Target, an Rrf2 family transcriptional regulator from Chloroflexota: MMKLTRGADYGILGILYLAMQPFEKVTLLHEIAESQDIPESYLAKIFQDLSKEGLVRSRRGAKGGFGLARPASEITLRQVIEALQGPISLNRCLDIREVCPHLETCAVASVLRKAQAQLLETLDAATLDVLARESLALQEGKGETA

Starting minibinder, 74 residues: SNERVEEVKREIEEVMERYPEKFAEFREYMRSGGYRSAKDLQDYLFDLLMQDYEISDADFRELIRLMDELVRLE

Co-folded model of the target and the binder:
């Protein structure tokens, strides 16, 4: 049960919004901030961190505009989370820095290692192109009832 | 003006007093005047705020607003 930080939550909202935009659109930071109700100066800091990890890139010639640094199909939710809050770890006992004399024979540790592997596999399979497509479909369903 | 700067800092302190352990080091840094600019304070604050949801959303947004103003005044 990993807990996302505030920075990770807002970063996911911001990069997903970017992935939901038309291919040709220059997406200004102000637009992302306003649409997702994120303070712009905070979002700017988050996008600097995402840029350092090669997930977004400032658009040349656009003031405060960003695009994805790679195709949305090549960016996973795991990559976004780890760029914003560091490596995902389910339990400190699974950290190689922790000494546990029963680690290899402990049934609980075996279950936790498997659970962590399944969590990471799920996050690795969740690409931004799929998430963006599903998000847009959900938004259109809501507009249909209006 | 210097009077508005000190008022904004005081308002920041009032919010941060609600979370004394989280902001203890930040408050000492701000009071000491050892930072080079309000931008340094802003970067430090943003790093602290990125870590968790310890503070309420209302206080989070107020701190961001006040820090943005402090940067503009400097």
């Amino acid at each position: 049960m990993m807990k996302l930080t505030r920075g990770a939550d807002y970063g996911i909202l911001g990069i997903l919004y970017l992935a939901m935009q038309p291919f040709e659109k220059v997406t200004l930071l102000h637009e992302i901030a306003e649409s997702q109700d994120i303070p712009e100066s905070y979002l700017a800091k988050i996008f600097q961190d995402l840029s350092k990890e090669g997930l977004v890139r400032s658009r040349r010639g656009a003031k405060g505009g960003f695009g994805l640094a790679r195709p949305a199909s090549e960016i996973t939710l795991r990559q976004v989370i780890e760029a914003l809050q560091g490596p995902i770890s389910l339990n400190r006992c699974l950290d190689i820095r922790e000494v546990c004399p029963h680690l290899e024979t402990c049934a609980v540790a075996s279950v936790l290692r498997k659970a962590q592997a399944q969590l990471l596999e799920t996050l690795d399979a969740a690409t931004l192109d799929v998430l963006a497509r599903e998000s847009l479909a959900l938004q259109e369903g809501k507009g249909e009832t209006a | 003006s210097n009077e508005r700067v000190e008022e904004v800092k005081r308002e920041i302190e009032e919010v941060m007093e609600r979370y004394p352990e989280k902001f203890a080091e930040f408050r000492e840094y701000m009071r000491s005047g050892g930072y080079r600019s309000a931008k340094d304070l802003q970067d430090y604050l943003f790093d602290l705020l990125m870590q968790d949801y310890e503070i309420s959303d209302a206080d989070f947004r107020e701190l961001i607003r006040l820090m943005d103003e402090l940067v503009r005044l400097e």

The site on the target combined a nonpolar patch around Pro39 and Tyr42 with polar neighbors, including Thr5, Arg6, Tyr10, Asp37, Ser41 and Lys45. The binder met it with helices 3 and 4 and the loop between them. All structures and binding changes here were computed, and none was measured in a laboratory. Each candidate was made from the parent sequence, the best design up to that point, and compared with it.

The first candidate changed aspartate 52 to proline and aspartate 68 to glutamate. Its predicted binding was weaker than that of the parent sequence. Glu68 kept the hydrogen bond to target Ser41, and Pro52, in the loop, rested against target Thr5. However, the binder lost hydrogen bonds from Met50 and Tyr53, perhaps because proline restricted the loop.

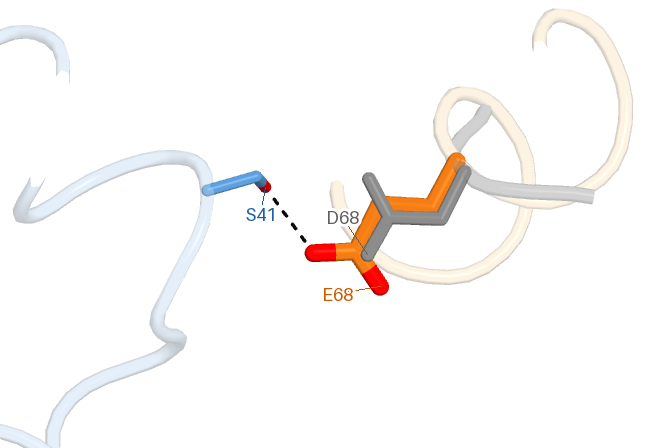
Aspartate 68 to glutamate beside target Ser41, with the old side chain gray, the new one orange and target residues blue. Only one of the repeated predictions is pictured each time, with dashes for its possible hydrogen bonds; the description keeps to bonds found in a majority of the models.

The effect of changing glutamine 51 to serine and isoleucine 64 to histidine was predicted to be neutral. Either residue at 51 only grazed target Thr5. His64, on helix 4, reached target Tyr42 as well as Pro39, with no net benefit.

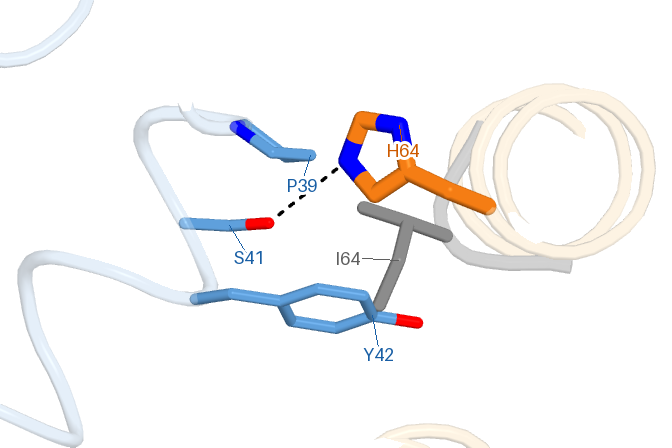
Isoleucine 64 to histidine, with target Pro39, Ser41 and Tyr42.

After lysine 22 to tyrosine and isoleucine 64 to valine, modelled binding moved upward, and both mutations were kept. Position 22, on helix 2, had no lasting target contact before or after. Val64 added target Tyr42 to its Pro39 contact, as histidine had, so that contact alone could not explain the gain. A small nonpolar side chain may have fitted better, though neither mutation was tested alone.

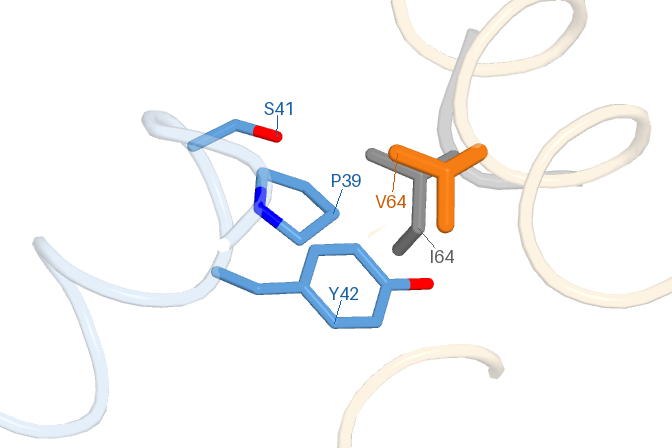
Isoleucine 64 to valine, with target Pro39, Ser41 and Tyr42.

With lysine 9 to arginine and phenylalanine 46 to leucine, the complex showed improved predicted binding, and both mutations joined the parent sequence. Binder position 9 stayed out of the interface. On helix 3, Phe46 had lain against target Tyr42, Lys45 and Ile46, whereas Leu46 lay against Ser41, Tyr42 and Lys45. Leucine may have nestled more easily than a rigid ring, but Arg9 could also have contributed.

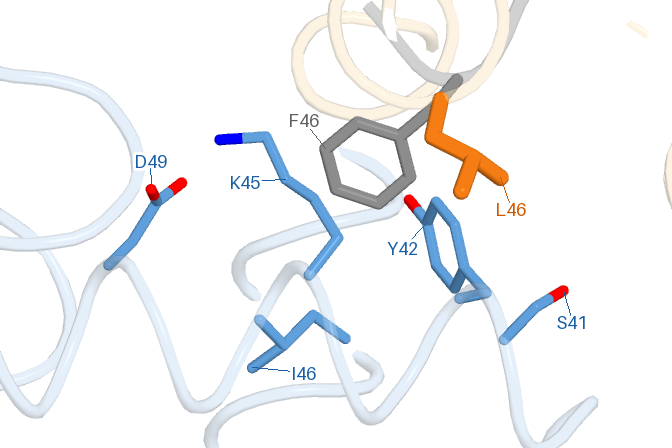
Phenylalanine 46 to leucine, with target Ser41, Tyr42, Lys45, Ile46 and Asp49.

The candidate changing aspartate 47 to serine was modelled as a stronger binder and became the parent sequence. This lone mutation on helix 3 traded a salt bridge with target Lys45 for a hydrogen bond. A neutral hydroxyl costs less to strip of water than a carboxylate, which may explain the gain.

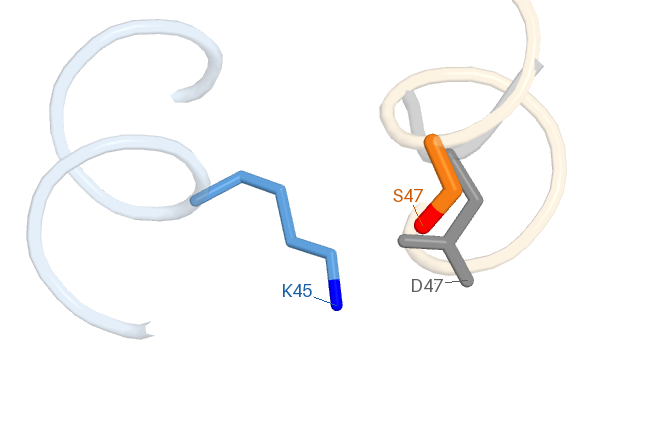
Aspartate 47 to serine, with target Lys45.

Following phenylalanine 60 to leucine and arginine 61 to serine, the binder was expected to hold the target less tightly. Leu60 retained the ring's contacts with target Arg6, Pro39 and Tyr42 but no longer reached Tyr10. Ser61 lacked the arginine's bonds to target Tyr10 and Asp37. Either loss on helix 4 could have been responsible.

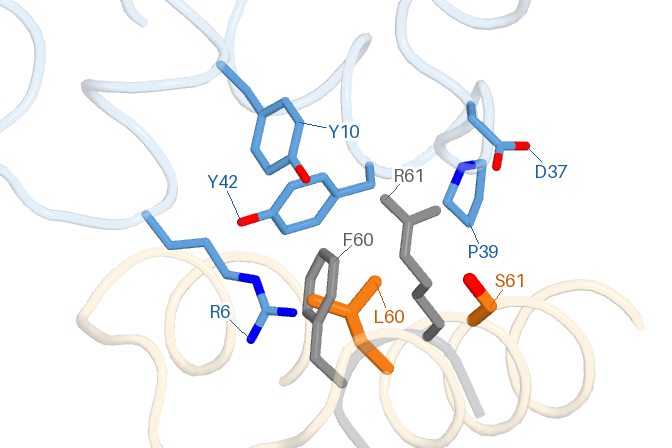
Phenylalanine 60 to leucine and arginine 61 to serine, with target Arg6, Tyr10, Asp37, Pro39 and Tyr42.

For leucine 46 to histidine with phenylalanine 60 to leucine, computed binding strength was far below that of the parent sequence. The binder could not be placed reliably, so its new contacts were unknown. Both original residues had leaned on target Tyr42, and making one polar while shrinking the other plausibly undermined the nonpolar center of the interface.

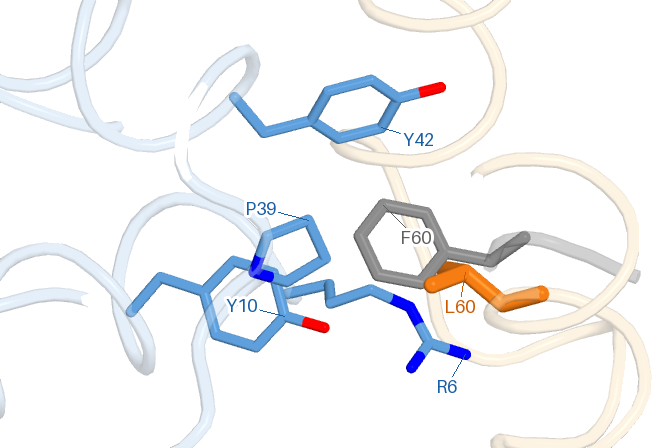
Phenylalanine 60 to leucine, with target Arg6, Tyr10, Pro39 and Tyr42.

The predicted effect of tyrosine 53 to leucine was negligible. In the loop, the tyrosine had covered target Thr5, Arg6 and Asp9 and hydrogen bonded to the last, while leucine made no stable contact. Those interactions were evidently dispensable in the model.

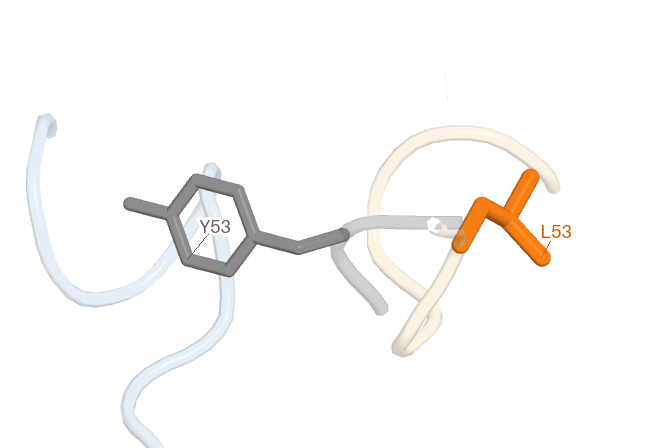
Tyrosine 53 to leucine, with the old binder laid onto the new pose and no target residue close enough to draw.

With serine 56 to glutamate and arginine 61 to isoleucine, modelled binding moved downward. Loop position 56 only brushed target Arg6 in either form. Ile61 settled against target Pro39 in place of the polar bonds to Tyr10 and Asp37, and the loop's contacts shifted. The cost could not be assigned to either mutation.

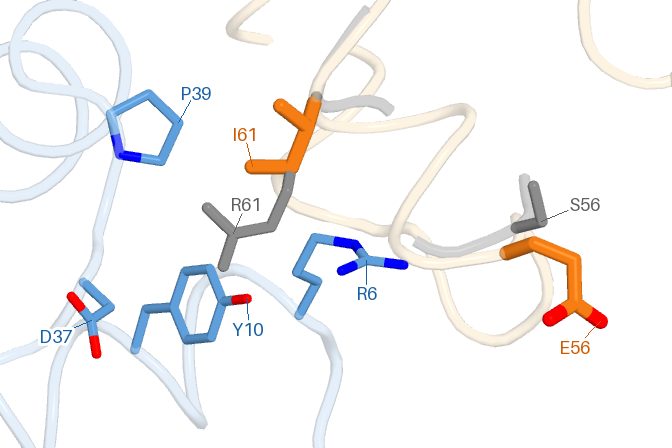
Arginine 61 to isoleucine and serine 56 to glutamate, with target Arg6, Tyr10, Asp37 and Pro39.

After leucine 49 to glutamine, the complex showed impaired predicted binding. This helix 3 position kept its backbone hydrogen bond to target Tyr42 and even added packing there, but binder Met50 lost its backbone bond to target Gly7. Leucine may have supported the end of the helix better than a polar side chain.

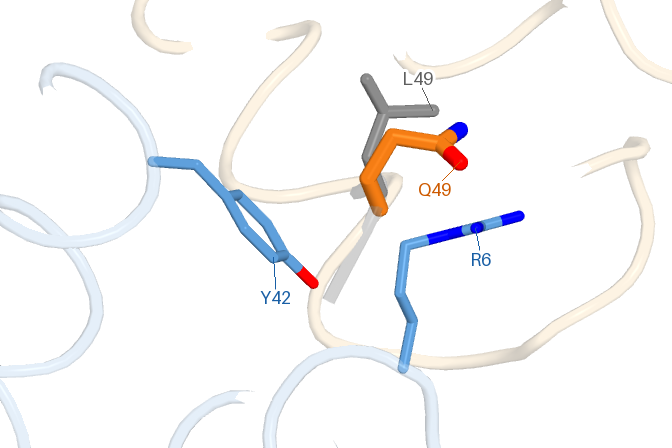
Leucine 49 to glutamine, with target Arg6 and Tyr42.

The candidate changing aspartate 52 to glutamate appeared no different as a binder in the model. The aspartate had scarcely met the target, whereas glutamate formed a salt bridge and a backbone hydrogen bond with target Arg6. Water competes well for exposed charges, which may be why the new pairing brought no gain.

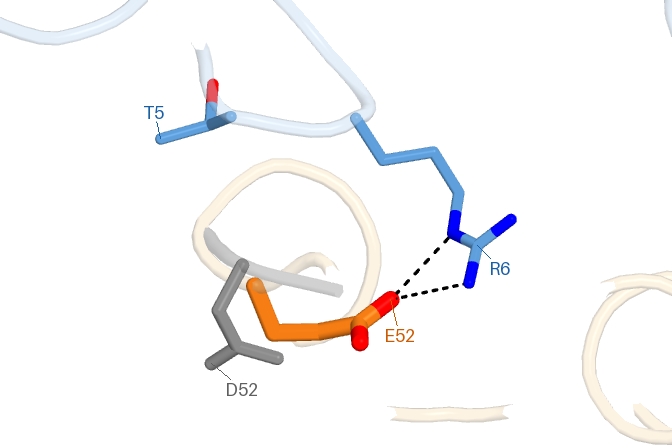
Aspartate 52 to glutamate, with target Thr5 and Arg6.

Following leucine 46 to valine and leucine 49 to glutamate, the binder was expected to bind far less tightly. Val46 kept the same target neighbors and Glu49 formed a salt bridge with target Arg6, but binder Asp57 and Arg61 both lost hydrogen bonds to target Tyr10. A polar residue at 49 again accompanied a decline, and valine's poor helix propensity may have deepened it.

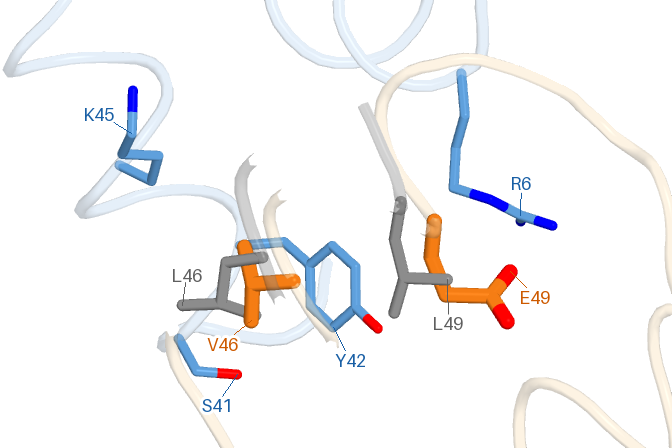
Leucine 46 to valine and leucine 49 to glutamate, with target Arg6, Ser41, Tyr42 and Lys45.

For aspartate 43 to tryptophan with aspartate 52 to tryptophan, predicted binding strength was lower than for the parent sequence. On helix 3, Trp43 replaced a salt bridge to target Lys45 with packing against Lys45 and Gln48. Trp52 hardly reached target Arg6. Large rings seemed poorly suited to these polar surroundings.

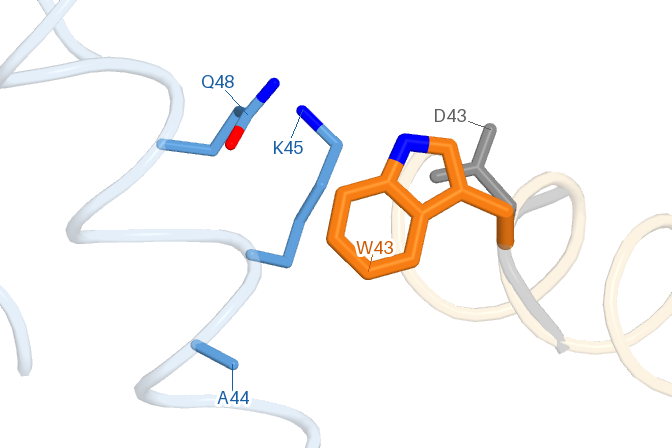
Aspartate 43 to tryptophan, with target Ala44, Lys45 and Gln48.

The computed effect of arginine 61 to glutamate was neutral, although the position lost its bonds to target Tyr10 and Asp37. Arginine was therefore not essential. This cast suspicion on Leu60 in the earlier Ser61 candidate, and on Glu56 or isoleucine itself in the Ile61 candidate.

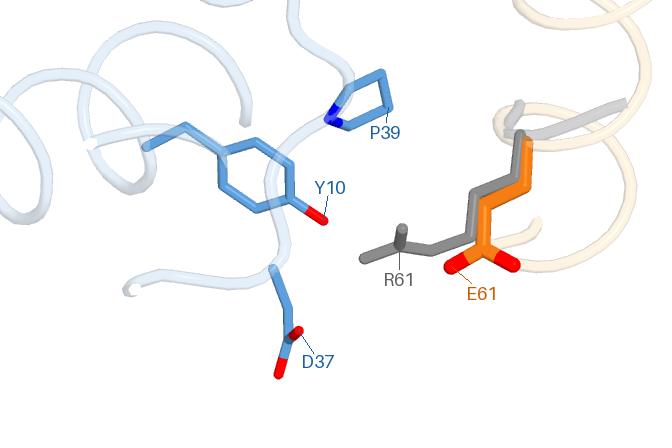
Arginine 61 to glutamate, with target Tyr10, Asp37 and Pro39.

After serine 47 to alanine and aspartate 52 to leucine, predicted binding fell. Alanine lacked the hydroxyl that had bonded to target Lys45, and Leu52 merely skimmed target Arg6. The lost bond may have mattered, but every candidate with a nonpolar residue at 52 also declined, always alongside a second mutation.

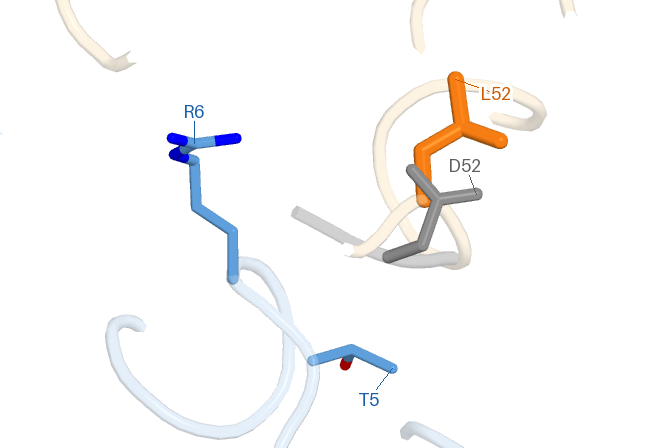
Aspartate 52 to leucine, with target Thr5 and Arg6.

With isoleucine 55 to tryptophan, the complex showed weaker modelled binding. This loop position lost its backbone hydrogen bond to target Arg6, and binder Met50 lost its bonds to target Thr5 and Gly7. The bulky ring may have disturbed the loop's shape.

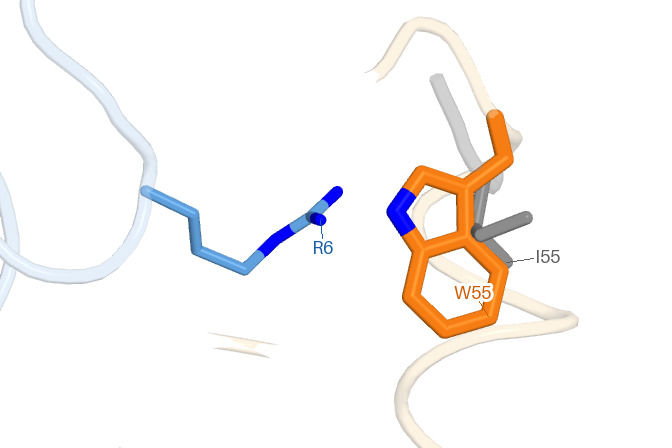
Isoleucine 55 to tryptophan, with target Arg6.

The best design overall carried Arg9, Tyr22, Leu46, Ser47 and Val64. It was predicted to bind far better than the starting minibinder, with a confidently modelled interface.

Final sequence: SNERVEEVRREIEEVMERYPEYFAEFREYMRSGGYRSAKDLQDYLLSLLMQDYEISDADFRELVRLMDELVRLE

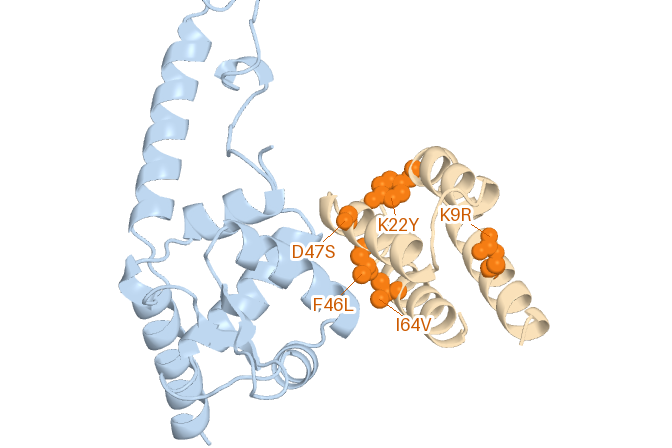
The final complex, with the target pale blue, the binder pale orange and side chains that differ from the start as orange spheres.

The predictions favored nonpolar binder side chains over the target's Pro39 and Tyr42 patch: leucine at 46, phenylalanine at 60 and valine at 64, each judged only in paired mutations, together with Met50, which was never varied. Opposite target Lys45, they favored a small neutral hydrogen bonder at 47, with aspartate retained at 43. Leu49 and Ile55, whose backbones bonded to the target, were best left in place, while binder positions 53 and 61 tolerated losing their contacts. The predictions argued against polar residues at 49 and bulk at 55 and, less directly, against histidine or valine at 46, leucine at 60 and nonpolar residues at 52. Added salt bridges to target Arg6 brought no predicted advantage.